The binder covers an arginine-rich patch of helix, strand and loop on its target, the 16S rRNA (cytidine(1402)-2'-O)-methyltransferase from Microbacteriaceae. It is an 85-residue minibinder that meets this surface with two helices. All structures and binding effects here are computed predictions, not measurements.

Target sequence: MLILAATPIGNLGDATARLRTALEEATIVAAEDTRTTQRLLQALGIENRPRLIALHDHNEKQRAAELVDLARDGDVLLLSDAGMPTVSDPGYAVVAEAVARGVDVTALPGPSAVITQ

Starting binder: DSEMERIVDIAVKLVDTQQYYMSEKDQIEVNNIAYDIDDLGFEYEETGDEELVKEAEEKLNKLFRVVKKIIGEKRFNKAMKRILQ

Predicted starting complex, target first:
Amino acid sequence: MLILAATPIGNLGDATARLRTALEEATIVAAEDTRTTQRLLQALGIENRPRLIALHDHNEKQRAAELVDLARDGDVLLLSDAGMPTVSDPGYAVVAEAVARGVDVTALPGPSAVITQ
Amino acid sequence: DSEMERIVDIAVKLVDTQQYYMSEKDQIEVNNIAYDIDDLGFEYEETGDEELVKEAEEKLNKLFRVVKKIIGEKRFNKAMKRILQ
Repeated sequence: MLILAATPIGNLGDATARLRTALEEATIVAAEDTRTTQRLLQALGIENRPRLIALHDHNEKQRAAELVDLARDGDVLLLSDAGMPTVSDPGYAVVAEAVARGVDVTALPGPSAVITQ
Repeated sequence: DSEMERIVDIAVKLVDTQQYYMSEKDQIEVNNIAYDIDDLGFEYEETGDEELVKEAEEKLNKLFRVVKKIIGEKRFNKAMKRILQ
């Protein structure tokens, strides 16, 4: 399953219990900035060491297919600032590939700031 | 800015850019070394203990040996030139 989640923006108190549980159980985390992911794990006191996969704009289609293959066989946590990648983000290709191949996609609940905007 | 931050930055960039040339088993191994280096960086930010910088340098050198063995010397040298520029 591909699991979408928002990286807490500037405040660890915004990290939900479901995000913490997802990070504690994750075997694979994909993000644009894996250093930020490492710092998030450390700041939350999470001892789990998921395999970190960096997303960048080189060979995006092949990387999206590889991540969806992994998400078919287990859970892949995709971190982004907004919790859902935009069309210009490397994570969008991963979501689009998962949908096209019938791999389950779910989003963790995030802060309600989107509703108020 | 600090030597510790430079060590952590090099480690993360090397793993992030070279992981695509590695098997899953090798990716897990190099990720663990990068986690160890980042943990030392975090402890250094809290304590200021300069011995942690020496430990991080030792782990970075281990990371270099492991990555070089996996991807080969020519690719390793090319990667390091790009990271250090």

Each trial mutates the parent, meaning the best design so far, and is compared with it.

## Trial 1: Asn31Trp

Binder Asn31, in the second helix, hydrogen-bonds to the backbone of target Leu52. Is Asn31Trp worth making?

Probably not; binding is predicted to fall. No reliable bound structure emerges. A bulky indole probably cannot replace the small amide against the target's strand.

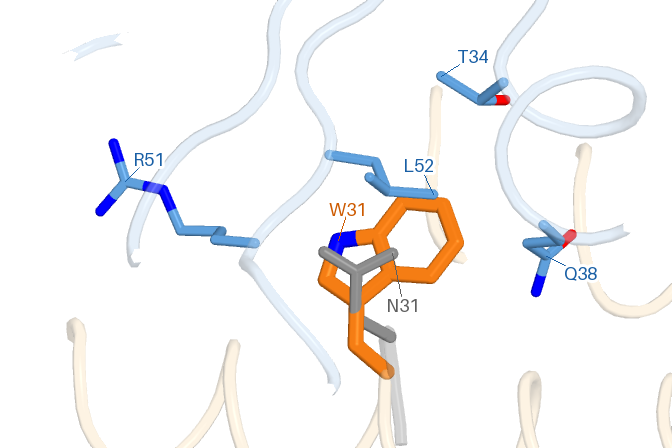
Asn31Trp (old side chain gray, new orange) beside target Thr34, Gln38, Arg51 and Leu52 (blue). Dashes in these pictures mark polar contacts in a single prediction; some don't hold up in repeat predictions, and the text doesn't count them.

## Trial 2: Asp9Phe

Binder Asp9, in the first helix, forms a salt bridge with target Arg35. Would Asp9Phe leave binding unaffected?

Yes, predicted binding is essentially unchanged, and the parent stays. Phenylalanine finds no lasting partner, suggesting that this bridge is dispensable.

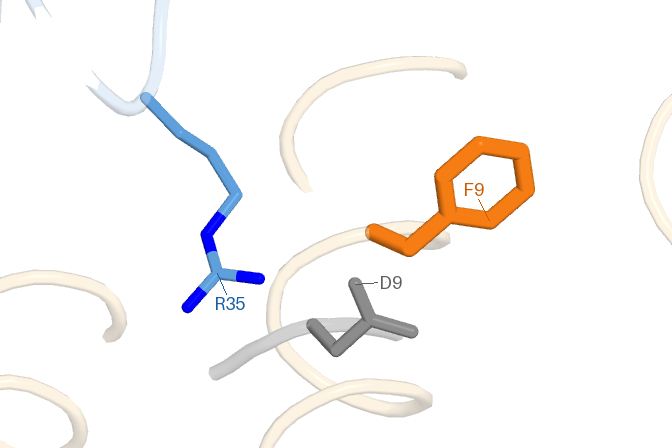
Asp9Phe beside target Arg35.

## Trial 3: Asp36Asn

Binder Asp36 pairs with target Arg49. How would Asp36Asn affect complex formation?

Complex formation is predicted to be disfavoured, and the binder's placement becomes uncertain. Asparagine has nearly the same shape, so the lost charge probably matters in this parent.

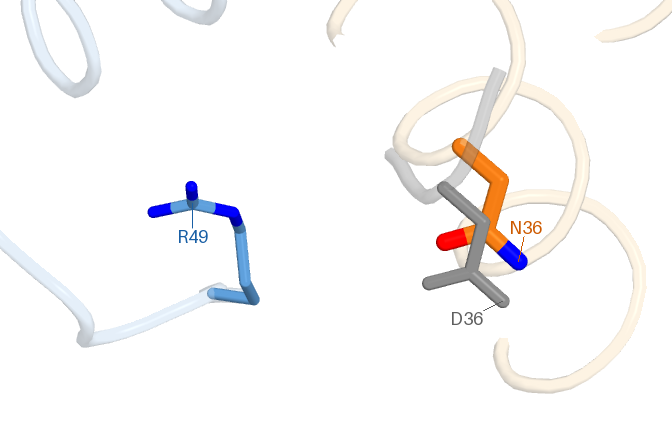
Asp36Asn beside target Arg49.

## Trial 4: Gln27Met+Tyr35Phe

Binder Gln27 hydrogen-bonds to target Arg51. Binder Tyr35 rests against target Gln38, Leu41, Arg49 and Leu52 and hydrogen-bonds to Pro50's backbone. What happens with Gln27Met+Tyr35Phe?

Predicted binding deteriorates, leaving no dependable complex to inspect. Both mutations remove hydrogen-bonding groups, and either could be responsible.

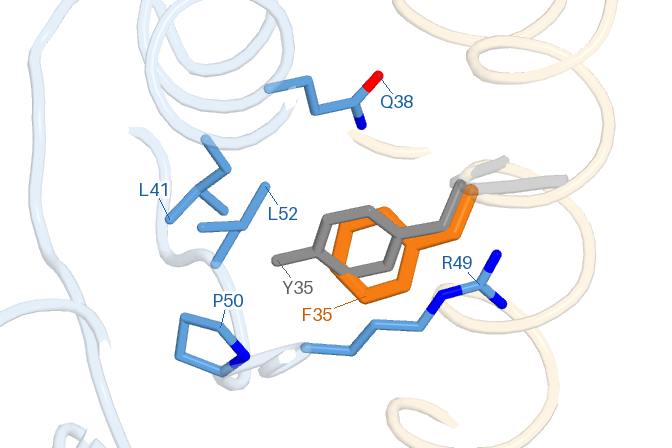
Tyr35Phe, overlaid on the parent's pose, with target Gln38, Leu41, Arg49, Pro50 and Leu52.

## Trial 5: Ala34Asn

Binder Ala34 only grazes target Gln38. Does Ala34Asn outperform the parent?

Yes, by a wide predicted margin, and it becomes the parent. Asparagine makes similarly scant contact, while binder Tyr20 loses its hydrogen bond to target Arg63. The contacts do not explain the gain.

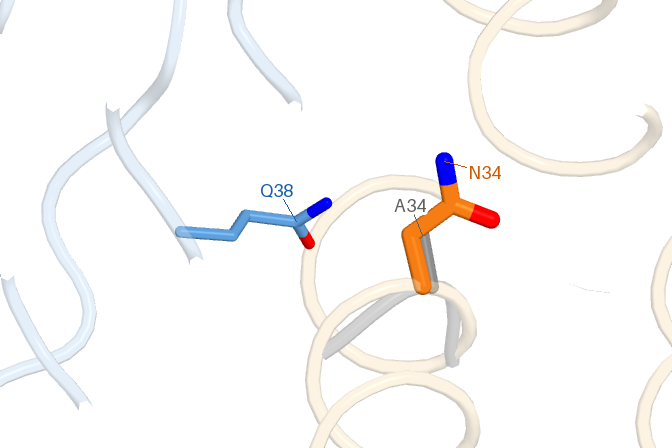
Ala34Asn beside target Gln38.

## Trial 6: Gln19Glu

Binder Gln19 hydrogen-bonds to the backbone of target Leu52 and Ala54 and leans on Ile53. Is Gln19Glu worthwhile?

Probably not; weaker binding is expected. Glutamate keeps the Ala54 bond and pairs with target Arg63, but loses Leu52 and Ile53. The strand likely needs the amide's hydrogen-bond donor.

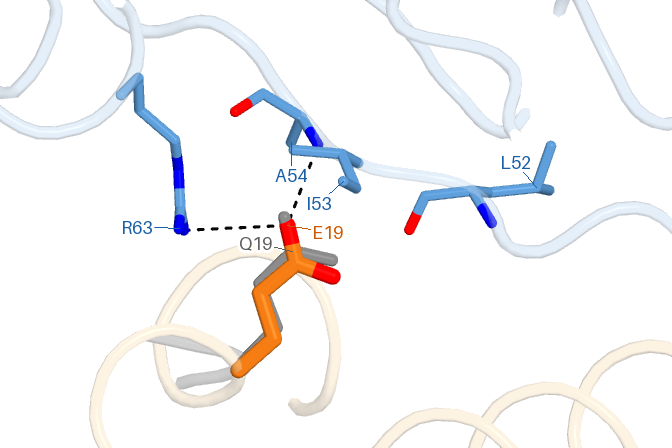
Gln19Glu with target Leu52, Ile53, Ala54 and Arg63.

## Trial 7: Tyr20Glu+Tyr35Trp

Binder Tyr20, in a loop, touches target Ile53, Ala54 and Arg63, while binder Tyr35 covers the patch around target Leu41. Would Tyr20Glu+Tyr35Trp leave binding unchanged?

No, binding is predicted to rise, and both mutations are kept. Glutamate merely brushes target His58, Asn59 and Arg63. Tryptophan retains tyrosine's contacts and adds packing against target Pro50, though this trial alone cannot divide the credit.

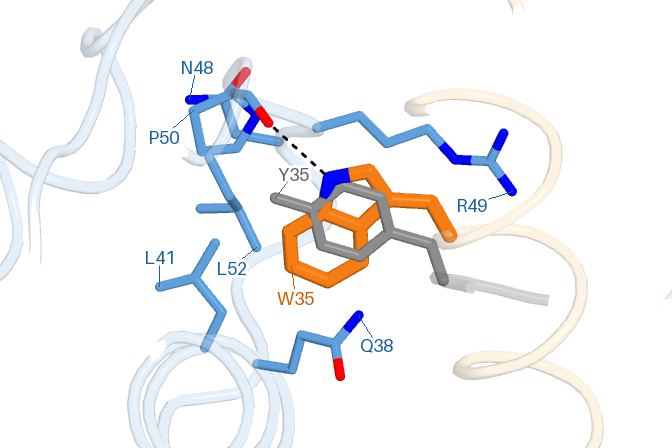
Tyr35Trp with target Gln38, Leu41, Arg49, Pro50 and Leu52.

## Trial 8: Asp16Phe

Binder Asp16 sits against target Thr34 and Ala54, hydrogen-bonding to the threonine. What would you predict for Asp16Phe?

Complex formation is predicted to be strongly disfavoured, with no trustworthy bound arrangement. The ring cannot make that bond and probably crowds the site.

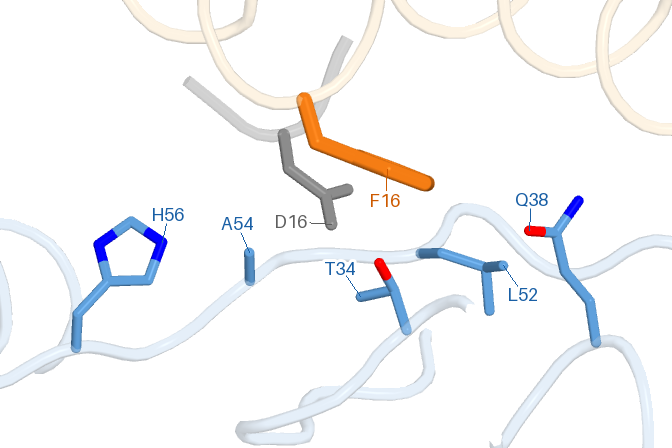
Asp16Phe with target Thr34, Ala54 and His56.

## Trial 9: Asp16Gln+Asn32Glu

Binder Asp16 holds target Thr34, whereas binder Asn32 scarcely reaches target Arg49. What happens when the binder carries Asp16Gln+Asn32Glu?

Modelled binding deteriorates. Yet glutamine still bonds to Thr34, and glutamate gains a salt bridge with Arg49. Binder Gln19 loses its hydrogen bond to target Arg63, but the cause remains unclear.

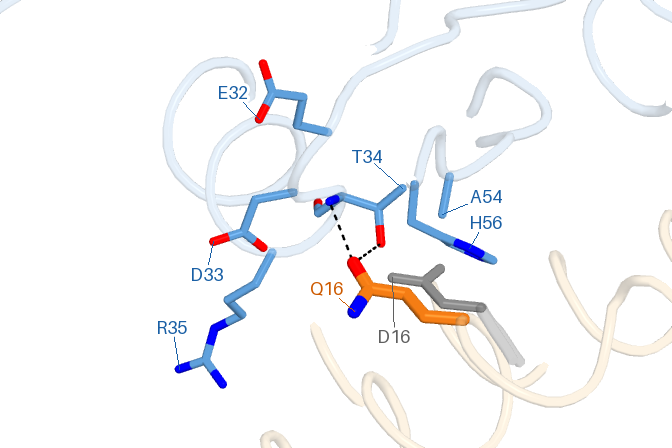
Asp16Gln with target Thr34, Ala54 and His56.

## Trial 10: Glu24Arg+Asp38Pro

Binder Glu24 pairs with target Arg51. Binder Asp38 pairs with target Arg35, touches Gln38 and hydrogen-bonds to Gln42. Does Glu24Arg+Asp38Pro beat the parent?

No, it is predicted to underperform. Arginine brings positive charge close to Arg51, while proline loses the Arg35 bridge and may distort the helix. Either could hurt.

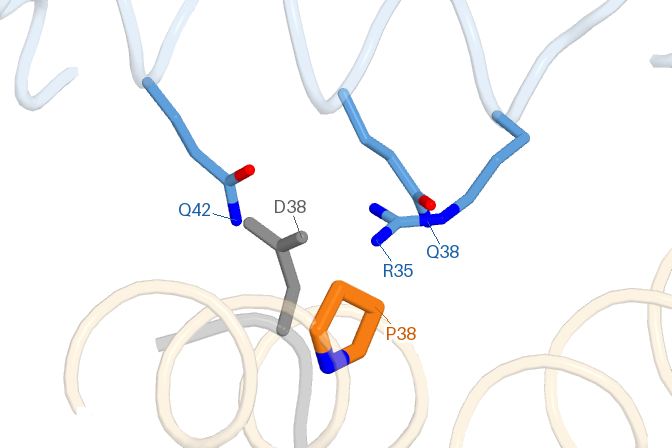
Asp38Pro with target Arg35, Gln38 and Gln42.

## Trial 11: Val8Leu+Val12Trp

Binder Val8 and Val12 both lie against target Arg35. Is Val8Leu+Val12Trp worth a try?

Probably not; predicted binding falls sharply. Leucine hardly meets Arg35. Tryptophan keeps that contact and hydrogen-bonds to target Thr34, while binder Asp16 shifts from Thr34 to target His56. The added bulk may disturb the first helix's fit.

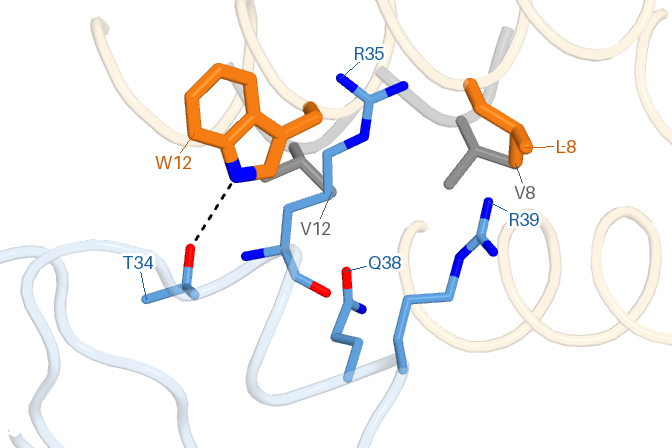
Val8Leu+Val12Trp with target Thr34, Arg35, Gln38 and Arg39.

## Trial 12: Glu24Met

Binder Glu24 forms a salt bridge with target Arg51. Is it true that Glu24Met would make no difference?

No, binding is expected to drop steeply. Methionine only skims Arg51, and binder Asn31 loses its bond to target Leu52. The charge pair may hold the second helix against the strand.

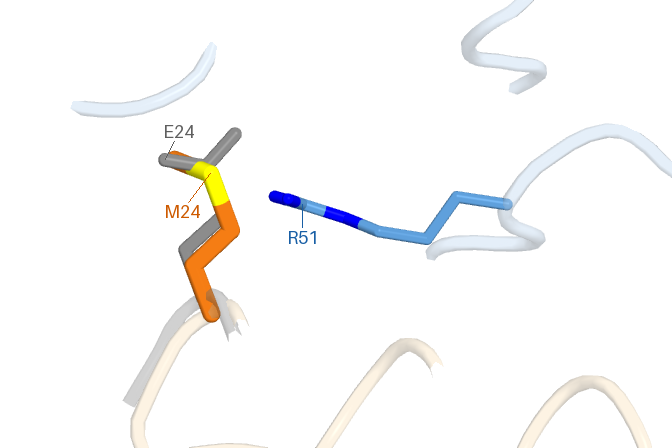
Glu24Met beside target Arg51.

## Trial 13: Glu24Asp

Glu24Asp shortens the same binder side chain facing target Arg51. How would complex formation respond?

It is predicted to be essentially unaffected, so glutamate stays. Aspartate preserves the salt bridge, suggesting that charge matters more here than length.

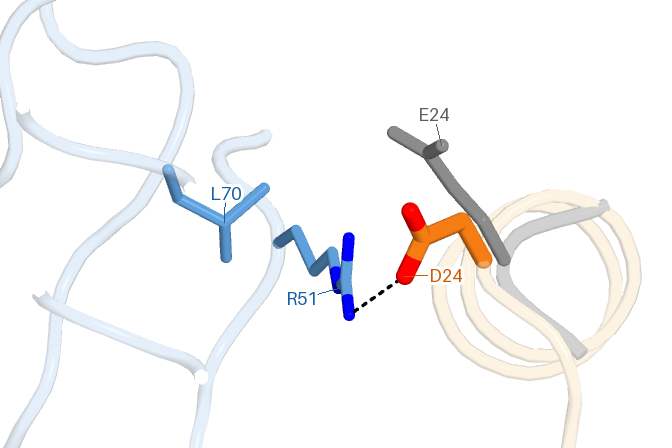
Glu24Asp with target Arg51 and Leu70.

## Trial 14: Trp35Tyr

Binder Trp35 covers target Gln38, Leu41, Arg49, Pro50 and Leu52. What happens on reverting it with Trp35Tyr?

Computed binding worsens. Tyrosine keeps the hydrogen bond to Pro50's backbone but loses the packing against that residue. This isolates a benefit of tryptophan, probably its broader ring.

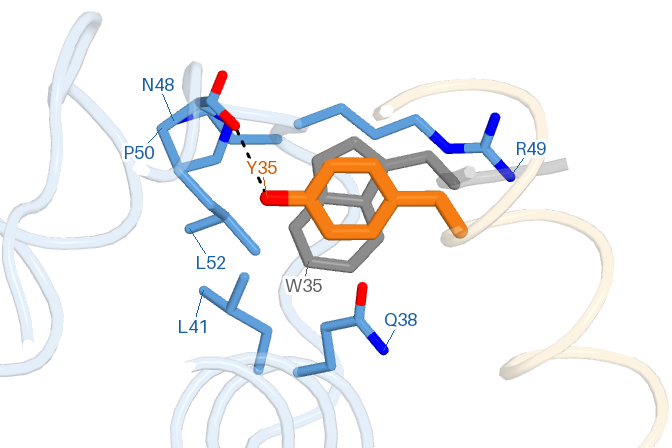
Trp35Tyr with target Gln38, Leu41, Arg49, Pro50 and Leu52.

## Trial 15: Trp35Glu+Asp38Tyr

Binder Trp35 occupies the patch around target Leu41, and binder Asp38 contacts target Arg35, Gln38 and Gln42. Does Trp35Glu+Asp38Tyr outperform the parent?

No, predicted binding is far worse, and the binder cannot be placed reliably. A charge against leucines is plausibly costly, though the tyrosine's bulk may contribute.

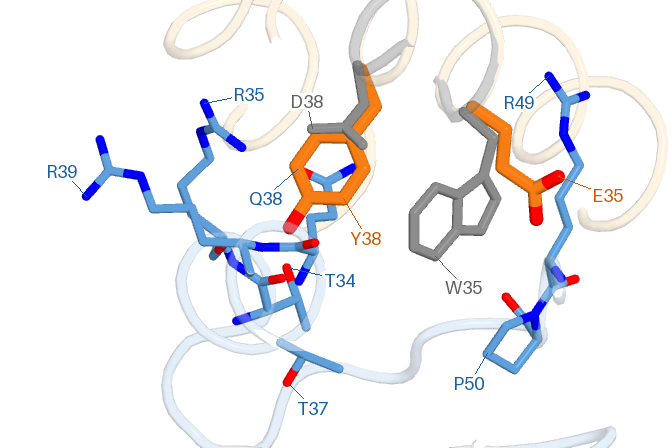
Trp35Glu+Asp38Tyr, overlaid on the parent's pose, with target Arg35, Gln38, Arg49 and Pro50.

## Trial 16: Gln19Val+Phe42His

Binder Gln19 hydrogen-bonds to target Leu52, Ala54 and Arg63, and binder Phe42 rests on target Gln42. Would Gln19Val+Phe42His pay off?

Probably not; binding is predicted to weaken. Histidine still meets Gln42, but valine loses glutamine's hydrogen bonds. That loss is the likelier cause, although neither mutation is tested alone.

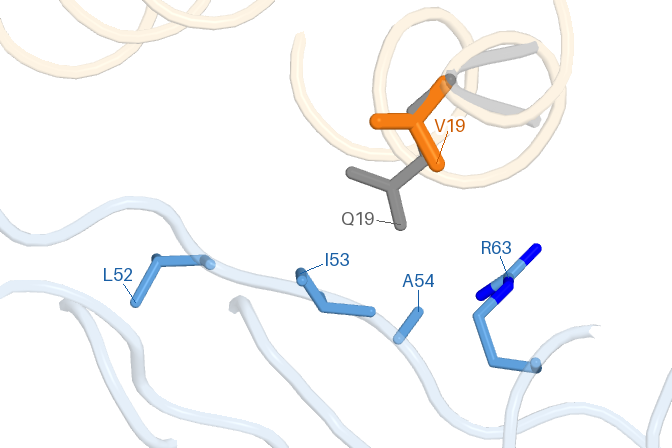
Gln19Val with target Leu52, Ile53, Ala54 and Arg63.

## Trial 17: Asn32His+Phe42Trp

Binder Asn32 brushes target Arg49, and binder Phe42 touches target Gln42. Would Asn32His+Phe42Trp leave binding level?

No, a large drop is predicted. Histidine has no consistent partner, tryptophan stays on Gln42, and binder Asp36 loses its bridge to Arg49. These changes do not readily explain so large an effect.

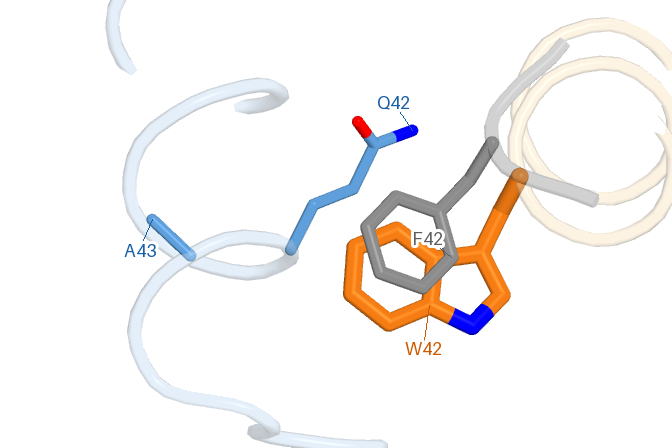
Phe42Trp with target Gln42 and Ala43.

## Trial 18: Asp38Ala

Binder Asp38 pairs with target Arg35, lies against Gln38 and hydrogen-bonds to Gln42. What would Asp38Ala do to complex formation?

Complex formation is predicted to be favoured, and the mutation is kept. Alanine retains only the Gln38 contact, and binder Asp36 loses its bridge to target Arg49, but binder Phe42 now also reaches target Gln38 and Arg39. A small, helix-favouring residue may let the surfaces settle closer.

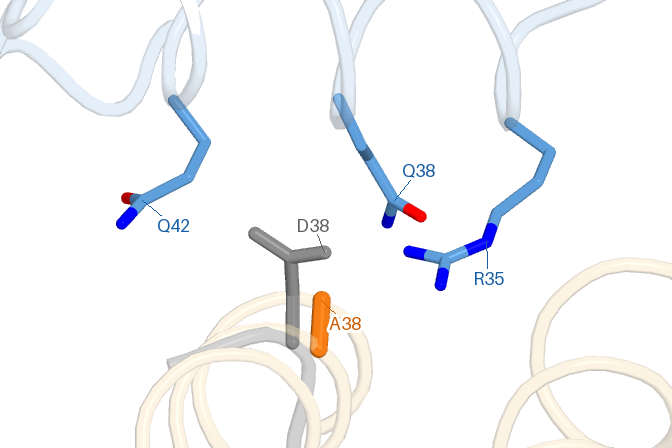
Asp38Ala with target Arg35, Gln38 and Gln42.

## What the target wants

The best design carries Tyr20Glu+Ala34Asn+Tyr35Trp+Asp38Ala and is predicted to bind far better than the start, with a confidently modelled interface.

Final binder: DSEMERIVDIAVKLVDTQQEYMSEKDQIEVNNINWDIADLGFEYEETGDEELVKEAEEKLNKLFRVVKKIIGEKRFNKAMKRILQ

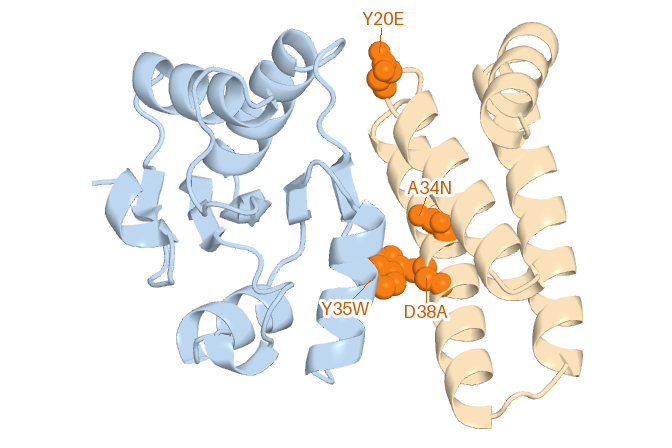
The final complex, with the target pale blue, the binder pale orange and the mutated side chains as orange spheres.

The predictions favour a binder that reads the target's strand backbone with amides at positions 19 and 31, meets target Thr34 with aspartate at 16, and offers either acid at 24 to target Arg51. They favour tryptophan at binder position 35 over the patch around target Leu41 and Pro50, a small alanine at binder position 38, and asparagine at 34, for reasons the contacts leave open.

They argue against large rings at binder positions 16 and 31, enlarging binder Val8 and Val12 together, and removing the negative charge at 24. Despite the target's many arginines, each salt bridge needs judging separately: the one to Arg51 appears important, whereas those from binder positions 9 and 38 to target Arg35 can be given up without a predicted loss of binding.